The target is a pectinesterase inhibitor domain-containing protein from Brassica, possibly a single domain of it: MALAISQAEKTAVFVDETAKKDPTLKASFTECHKAYLAVVADLKSANVKLKLSPDTAHYDVRASNDKIRRVAELVGTNSDTASTTLKEMTMQMEKLLDLAAGAADAVDDDDENIHRRV

The starting binder is an antibody Fv with heavy-chain and light-chain variable domains: VH: QVQLVQSGGEVKKPGASVKVSCKASGYTDDNDLISWVRQAPGQGLEWMGWILPSVEFTKYAQKVQGRVSMTIDTHTSTANMELRSLRSDDTAVYYCAKEPLISSGGTSSDYMDVWGQGTTVTVSS VL: DVVMTQSPLSLPVTLGQPASISCRSSQSLLDSNGNNYLSWFQQRPGQSPRRLIYKASNRDSGVPDRFSGSGSGTDFTLKISRVEAEDVGVYYCMQDRQLPYTFGGGTKVEIK

Co-folded model of the target and the binder:
Amino acid sequence: MALAISQAEKTAVFVDETAKKDPTLKASFTECHKAYLAVVADLKSANVKLKLSPDTAHYDVRASNDKIRRVAELVGTNSDTASTTLKEMTMQMEKLLDLAAGAADAVDDDDENIHRRV
Amino acid sequence: QVQLVQSGGEVKKPGASVKVSCKASGYTDDNDLISWVRQAPGQGLEWMGWILPSVEFTKYAQKVQGRVSMTIDTHTSTANMELRSLRSDDTAVYYCAKEPLISSGGTSSDYMDVWGQGTTVTVSS
Amino acid sequence: DVVMTQSPLSLPVTLGQPASISCRSSQSLLDSNGNNYLSWFQQRPGQSPRRLIYKASNRDSGVPDRFSGSGSGTDFTLKISRVEAEDVGVYYCMQDRQLPYTFGGGTKVEIK
Repeated sequence: MALAISQAEKTAVFVDETAKKDPTLKASFTECHKAYLAVVADLKSANVKLKLSPDTAHYDVRASNDKIRRVAELVGTNSDTASTTLKEMTMQMEKLLDLAAGAADAVDDDDENIHRRV
Repeated sequence: QVQLVQSGGEVKKPGASVKVSCKASGYTDDNDLISWVRQAPGQGLEWMGWILPSVEFTKYAQKVQGRVSMTIDTHTSTANMELRSLRSDDTAVYYCAKEPLISSGGTSSDYMDVWGQGTTVTVSS
Repeated sequence: DVVMTQSPLSLPVTLGQPASISCRSSQSLLDSNGNNYLSWFQQRPGQSPRRLIYKASNRDSGVPDRFSGSGSGTDFTLKISRVEAEDVGVYYCMQDRQLPYTFGGGTKVEIK
């Protein structure tokens, strides 16, 4: 969870700075920035919920997948270096979200199994 | 105004590791990619990968995936490339290069590369 | 991987005469926005590479106007309108349309 949040935060900063500096990318990267900020919010919410309401943490991690797919669509087939770099970071973020979803499911399942065993 | 100064040449045996440093002097933008490119004796250029310092995000060429690590020390403005399990065909001059990734206006005046002087790594038994 | 093929491998030229270097890619370097992601690099003897041309036809800052790039899709050309002694070296094309970035094999320019 912490690695995914940290990488999403850093990527959001990169995307925002790119949008401000490159007029040809401003429209697409502004929308990518909004998507990455939403991912950060979802993952921070999931991280809190793992302690307080584990059954809902999984939902927040999965909600981020749609936002990541939107980033992939927004950069599309662009081949400039900044779009290529964002595309690669976004593919890695997708893998981190899959790992985080698996971890959230394991925490929820472990709590249920422990209560049933007692 | 940016200059990239690389560490000195090294002689290594097969199976060893090498770490090449690349220090930036002058103002640098953490959103500029630092690429690593090597050149075997009498051969052409081969892209090895890059790091985006602001995110510490790396992408490696498949041929070196699993043997290479690219890192950045933002305190010293120093990029490092470590190549492990060296083979004789890793003998090359290793270059770091910095390219503006984010540029005002996106014009030709915003696109200028800066290369380090190169570091010769010799792998021999 | 995108294969980049340069020709000729060696190009002896007479000072003051034009020179032309060809680069061919195994896949189109043209994107949906009309950009060709092809760069040309110069490496003078004993020196690091230097980019001359990006996006097929745009000169980098400080590159003399005797250097020009042209082409689209899979076929690209670097031209030197009037070769000077300082132009001796090896010239590489590189594609940056997709990872991994790949270079051509190089063209050695020499003065006859």

The site is largely helical, taking in target K10, F14, E17 and K21 on one stretch and T81 through Q92 on another, along with loop residues D22 and T77 through D80. Numbering runs sequentially along each chain and follows no antibody scheme. Residues labelled heavy-chain or light-chain belong to the binder. All structures and binding effects here are computed, and none is measured.

## Candidate 1

Light-chain Y101, in CDR-L3, grazes target T81 and T84. With Y101->R, would the complex be more or less stable?

Prediction: Much less stable. The variant cannot be placed reliably on the target. Such light contacts hardly explain this, though the ring may support the surrounding loops in a way that charged, flexible arginine cannot.

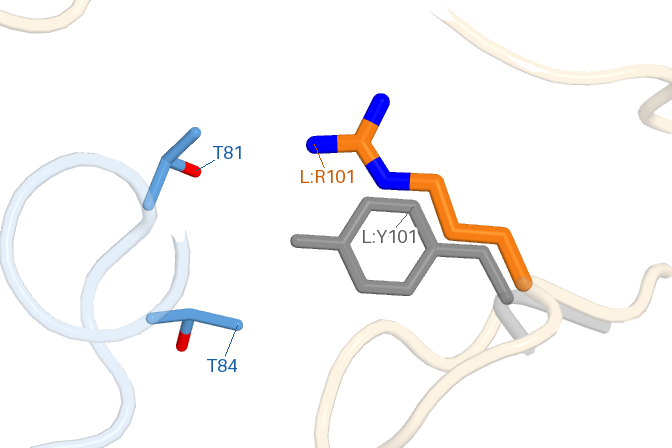
Light-chain Y101->R near target T81 and T84, with the old side chain gray, the new one orange and target residues blue. Each close-up shows one of several predicted models, with close polar atoms joined by dashes; a bond that most other predictions lack is treated as absent in the text.

## Candidate 2

Heavy-chain S104, in CDR-H3, has no consistent contact with the target. What does S104->T do to binding?

Prediction: It impairs it greatly. No dependable binding arrangement emerges. The contacts offer no explanation; threonine's extra methyl group may restrict the loop's shape.

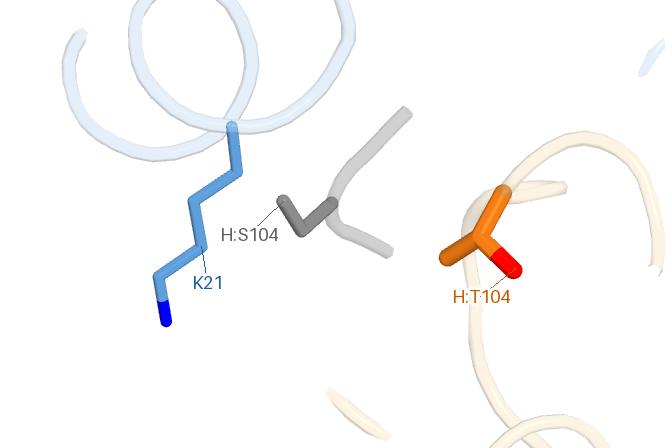
Heavy-chain S104->T, overlaid on the current lead's pose, near target K21.

## Candidate 3

Heavy-chain L101, in CDR-H3, rests against target F14, T81 and A82. Does L101->V enhance binding?

Prediction: Yes, it enhances binding. Valine keeps the same partners, so the shorter hydrophobic side chain probably fits this space more comfortably. The mutation joins the current lead.

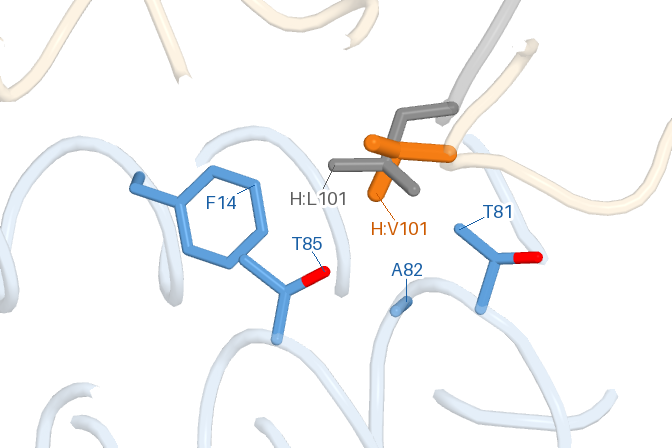
Heavy-chain L101->V with target F14, T81, A82 and T85.

## Candidate 4

Heavy-chain E56, in CDR-H2, forms a salt bridge with target K10. Would E56->Y make the binder better?

Prediction: Probably not; it looks far worse. Tyrosine finds no lasting partner, and the salt bridge between heavy-chain D29 and target K21 also disappears. Losing these charge pairs is a likely cause.

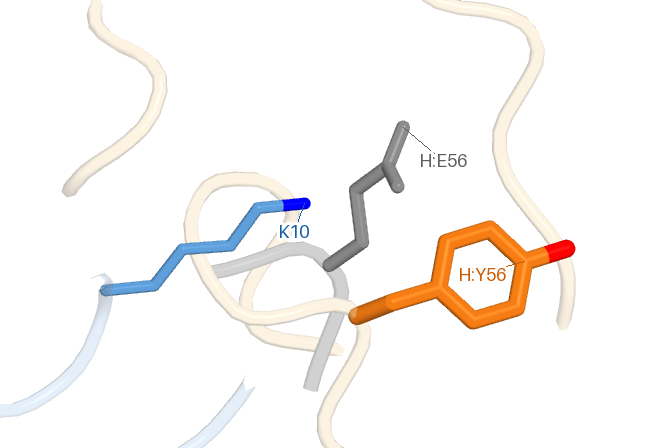
Heavy-chain E56->Y with target K10.

## Candidate 5

Light-chain D96, in CDR-L3, only brushes target S79. Is D96->E tolerated without loss of affinity?

Prediction: Yes, with affinity about unchanged. Glutamate keeps the charge and the faint contact, so its added length seems to matter little. The current lead retains D96.

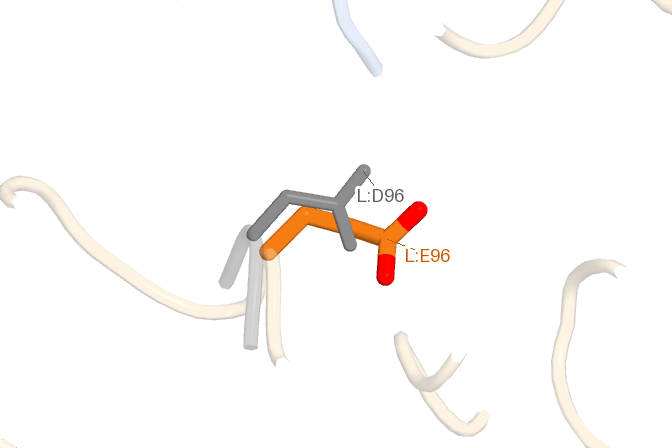
Light-chain D96->E, with no target residue close enough to be drawn.

## Candidate 6

Heavy-chain E99, in CDR-H3, makes no sustained target contact. Does E99->Q leave affinity as it is?

Prediction: No, affinity increases. Glutamine lightly touches target T81, and heavy-chain S104 gains a hydrogen bond to target D22. Removing a negative charge may help the loop settle against a region that includes the acidic target residues D22 and D80. The current lead now carries heavy-chain L101->V and E99->Q.

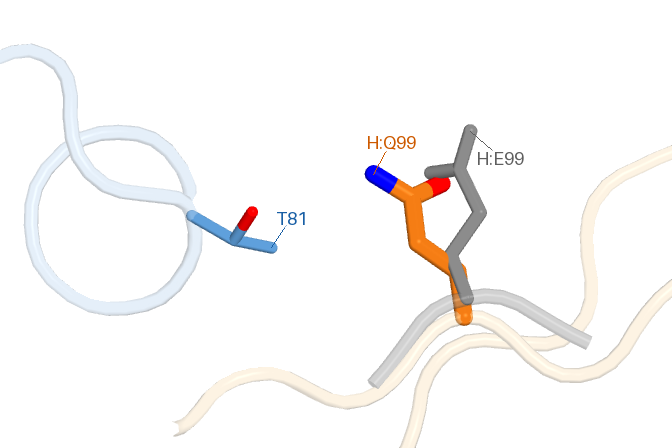
Heavy-chain E99->Q with target T81.

## Candidate 7

Heavy-chain K59, in CDR-H2, lies against target E88 and forms a salt bridge with it. Would K59->N leave the complex more or less stable?

Prediction: Less stable. Asparagine hydrogen-bonds to E88, but a short, neutral side chain apparently cannot replace lysine's charge and packing.

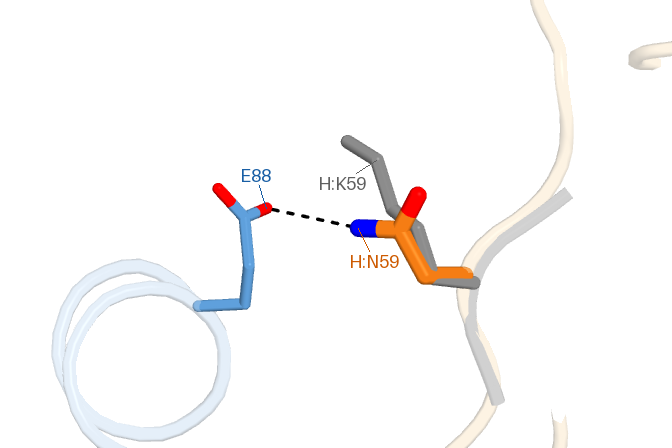
Heavy-chain K59->N with target E88.

## Candidate 8

Heavy-chain V55, in CDR-H2, nestles against target K10 and M89. How does V55->M affect binding?

Prediction: It impairs it severely. Methionine reaches the same partners, so the contacts alone do not explain the drop. Its longer, more flexible chain may fit poorly in a space suited to valine.

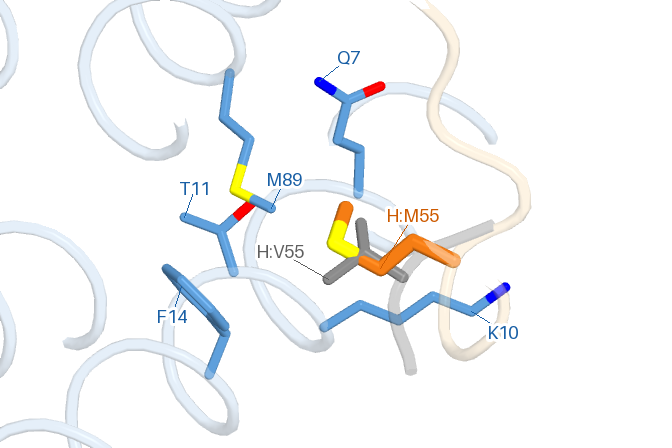
Heavy-chain V55->M with target Q7, K10, T11, F14 and M89.

## Candidate 9

In the current lead, heavy-chain I102 of CDR-H3 sits against target K21 and D22. Does I102->E strengthen binding?

Prediction: No, it reduces binding. Glutamate only skims target D22 and T81 and forms no salt bridge with K21. It probably sacrifices nonpolar packing while bringing a like charge near D22.

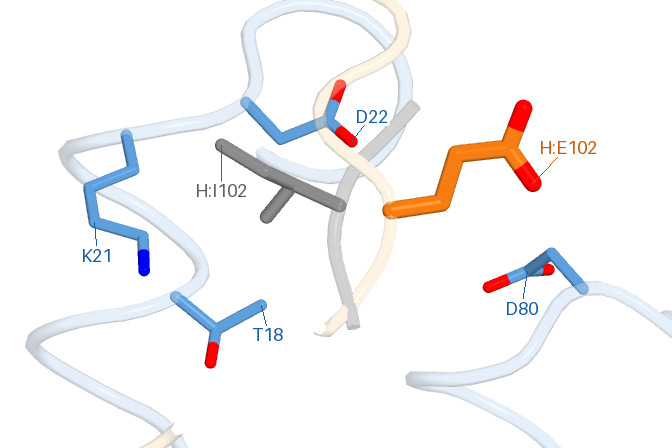
Heavy-chain I102->E with target T18, K21, D22 and D80.

## Candidate 10

Heavy-chain V55 still contacts target K10 and M89. Would V55->L improve the binder?

Prediction: Probably not; it looks much worse. Leucine keeps both partners and adds target F14, but heavy-chain N31 loses its packing with F14, and heavy-chain L52 loses M89. Together with methionine's result, this suggests that the position has little room for anything larger than valine.

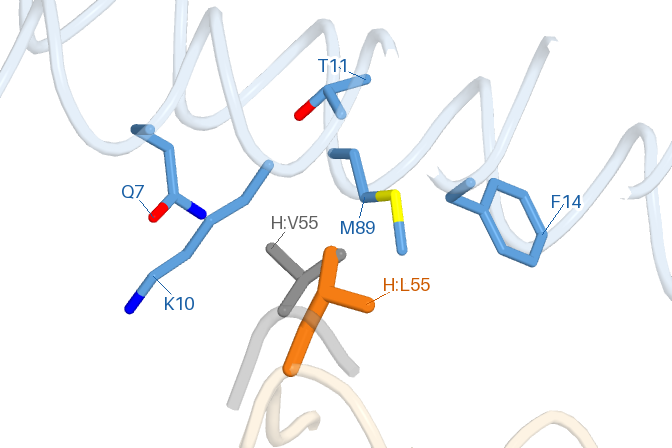
Heavy-chain V55->L with target Q7, K10, T11, F14 and M89.

## Candidate 11

Heavy-chain N31, in CDR-H1, leans on target F14 and hydrogen-bonds to target E17. Can N31->D be made without losing affinity?

Prediction: No, affinity falls. The hydrogen bond goes, and only a faint contact with F14 remains. Aspartate lacks asparagine's hydrogen-bond donor and is likely repelled by E17.

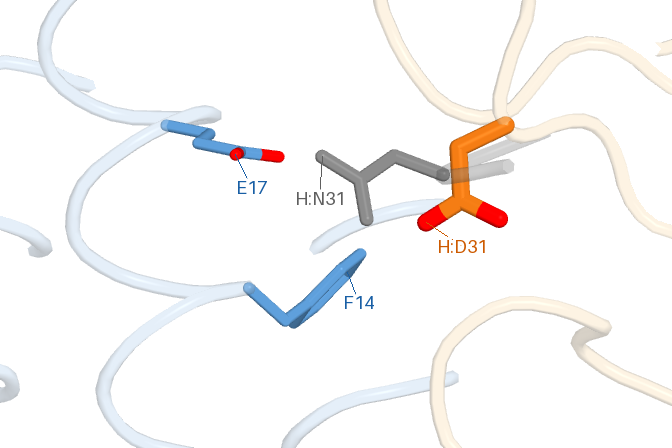
Heavy-chain N31->D with target F14 and E17.

## Candidate 12

Light-chain Y37, in CDR-L1, lies against target S79 and D80 and hydrogen-bonds to the D80 backbone. Does Y37->F leave affinity intact?

Prediction: Yes, affinity is essentially intact. Phenylalanine preserves the packing without the hydrogen bond, while heavy-chain I102 picks up target T18. The hydroxyl seems dispensable, or the new contact offsets its loss. The current lead keeps Y37.

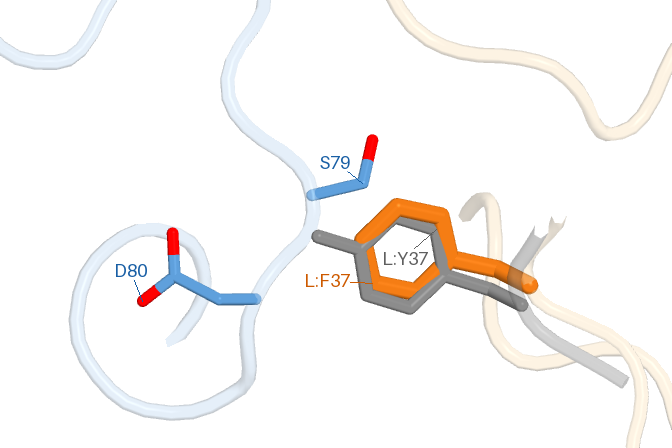
Light-chain Y37->F with target S79 and D80.

## Candidate 13

Heavy-chain L52, in CDR-H2, fits against target F14 and M89. With L52->I, would the complex gain or lose stability?

Prediction: It would lose a great deal. How the variant sits on the target becomes uncertain. Isoleucine matches leucine in size but branches nearer the backbone, which suggests that shape matters here as well as hydrophobicity.

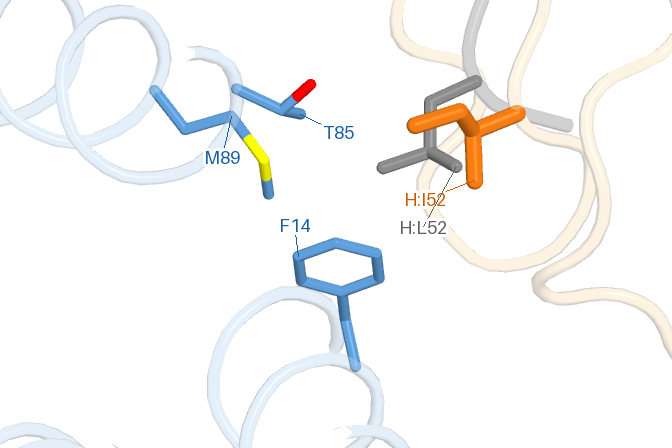
Heavy-chain L52->I with target F14, T85 and M89.

## Candidate 14

Heavy-chain F57, in CDR-H2, covers target E88, M89 and Q92. What is the effect of F57->K on binding?

Prediction: It impairs it sharply. The variant has no well-defined position on the target. Lysine could in principle pair with E88, but it probably cannot replace the ring's broad nonpolar surface.

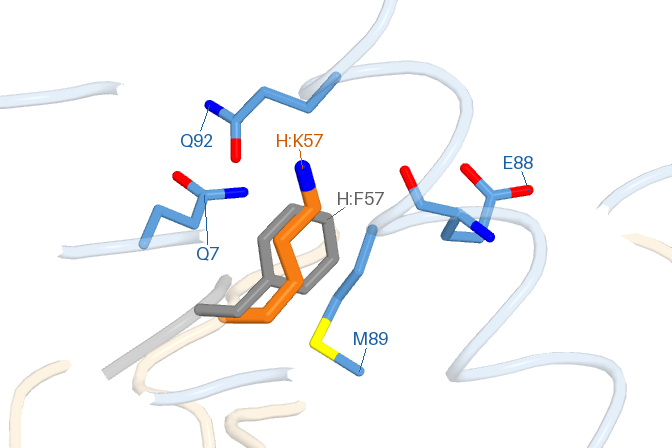
Heavy-chain F57->K, overlaid on the current lead's pose, with target Q7, E88, M89 and Q92.

## The final design

The best design carries heavy-chain L101->V and E99->Q and is predicted to bind far better than the start, with a confidently modelled interface: VH: QVQLVQSGGEVKKPGASVKVSCKASGYTDDNDLISWVRQAPGQGLEWMGWILPSVEFTKYAQKVQGRVSMTIDTHTSTANMELRSLRSDDTAVYYCAKQPVISSGGTSSDYMDVWGQGTTVTVSS VL: DVVMTQSPLSLPVTLGQPASISCRSSQSLLDSNGNNYLSWFQQRPGQSPRRLIYKASNRDSGVPDRFSGSGSGTDFTLKISRVEAEDVGVYYCMQDRQLPYTFGGGTKVEIK

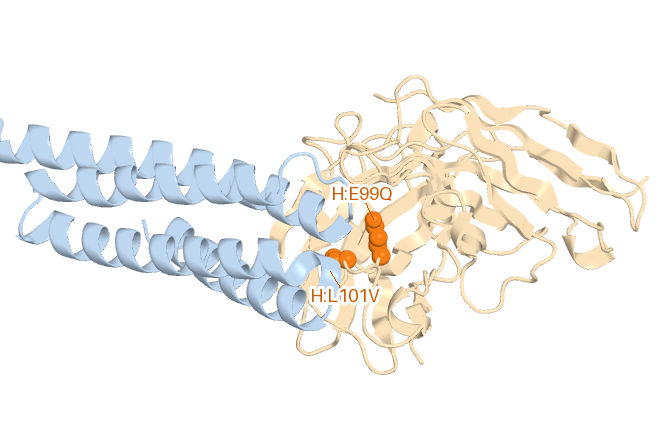
The final complex, with the target pale blue, the binder pale orange and side chains that differ from the start as orange spheres.

The predictions favor closely fitted hydrophobic residues around target F14 and M89: leucine at heavy-chain 52, valine at 55 and 101, and phenylalanine at 57. In the final model, heavy-chain V101 also makes a backbone-to-backbone hydrogen bond with target A82.

Around this core, they favor complementary polar groups: heavy-chain K59 for target E88, and the amide of heavy-chain N31 for target E17. Heavy-chain E56 is preferred to tyrosine, although its salt bridge is not among the final contacts. Near target D22, where heavy-chain S103 and S104 form hydrogen bonds, CDR-H3 fares better with nonpolar I102 and neutral Q99 than with glutamates. Either tyrosine or phenylalanine serves at light-chain 37, against target S79 and D80.

The changes to avoid, by these predictions, are extra bulk at heavy-chain 55, branching near the backbone at heavy-chain 52 or 104, negative charge beside target E17 or D22, and a basic residue in place of the ring at heavy-chain 57 or light-chain 101.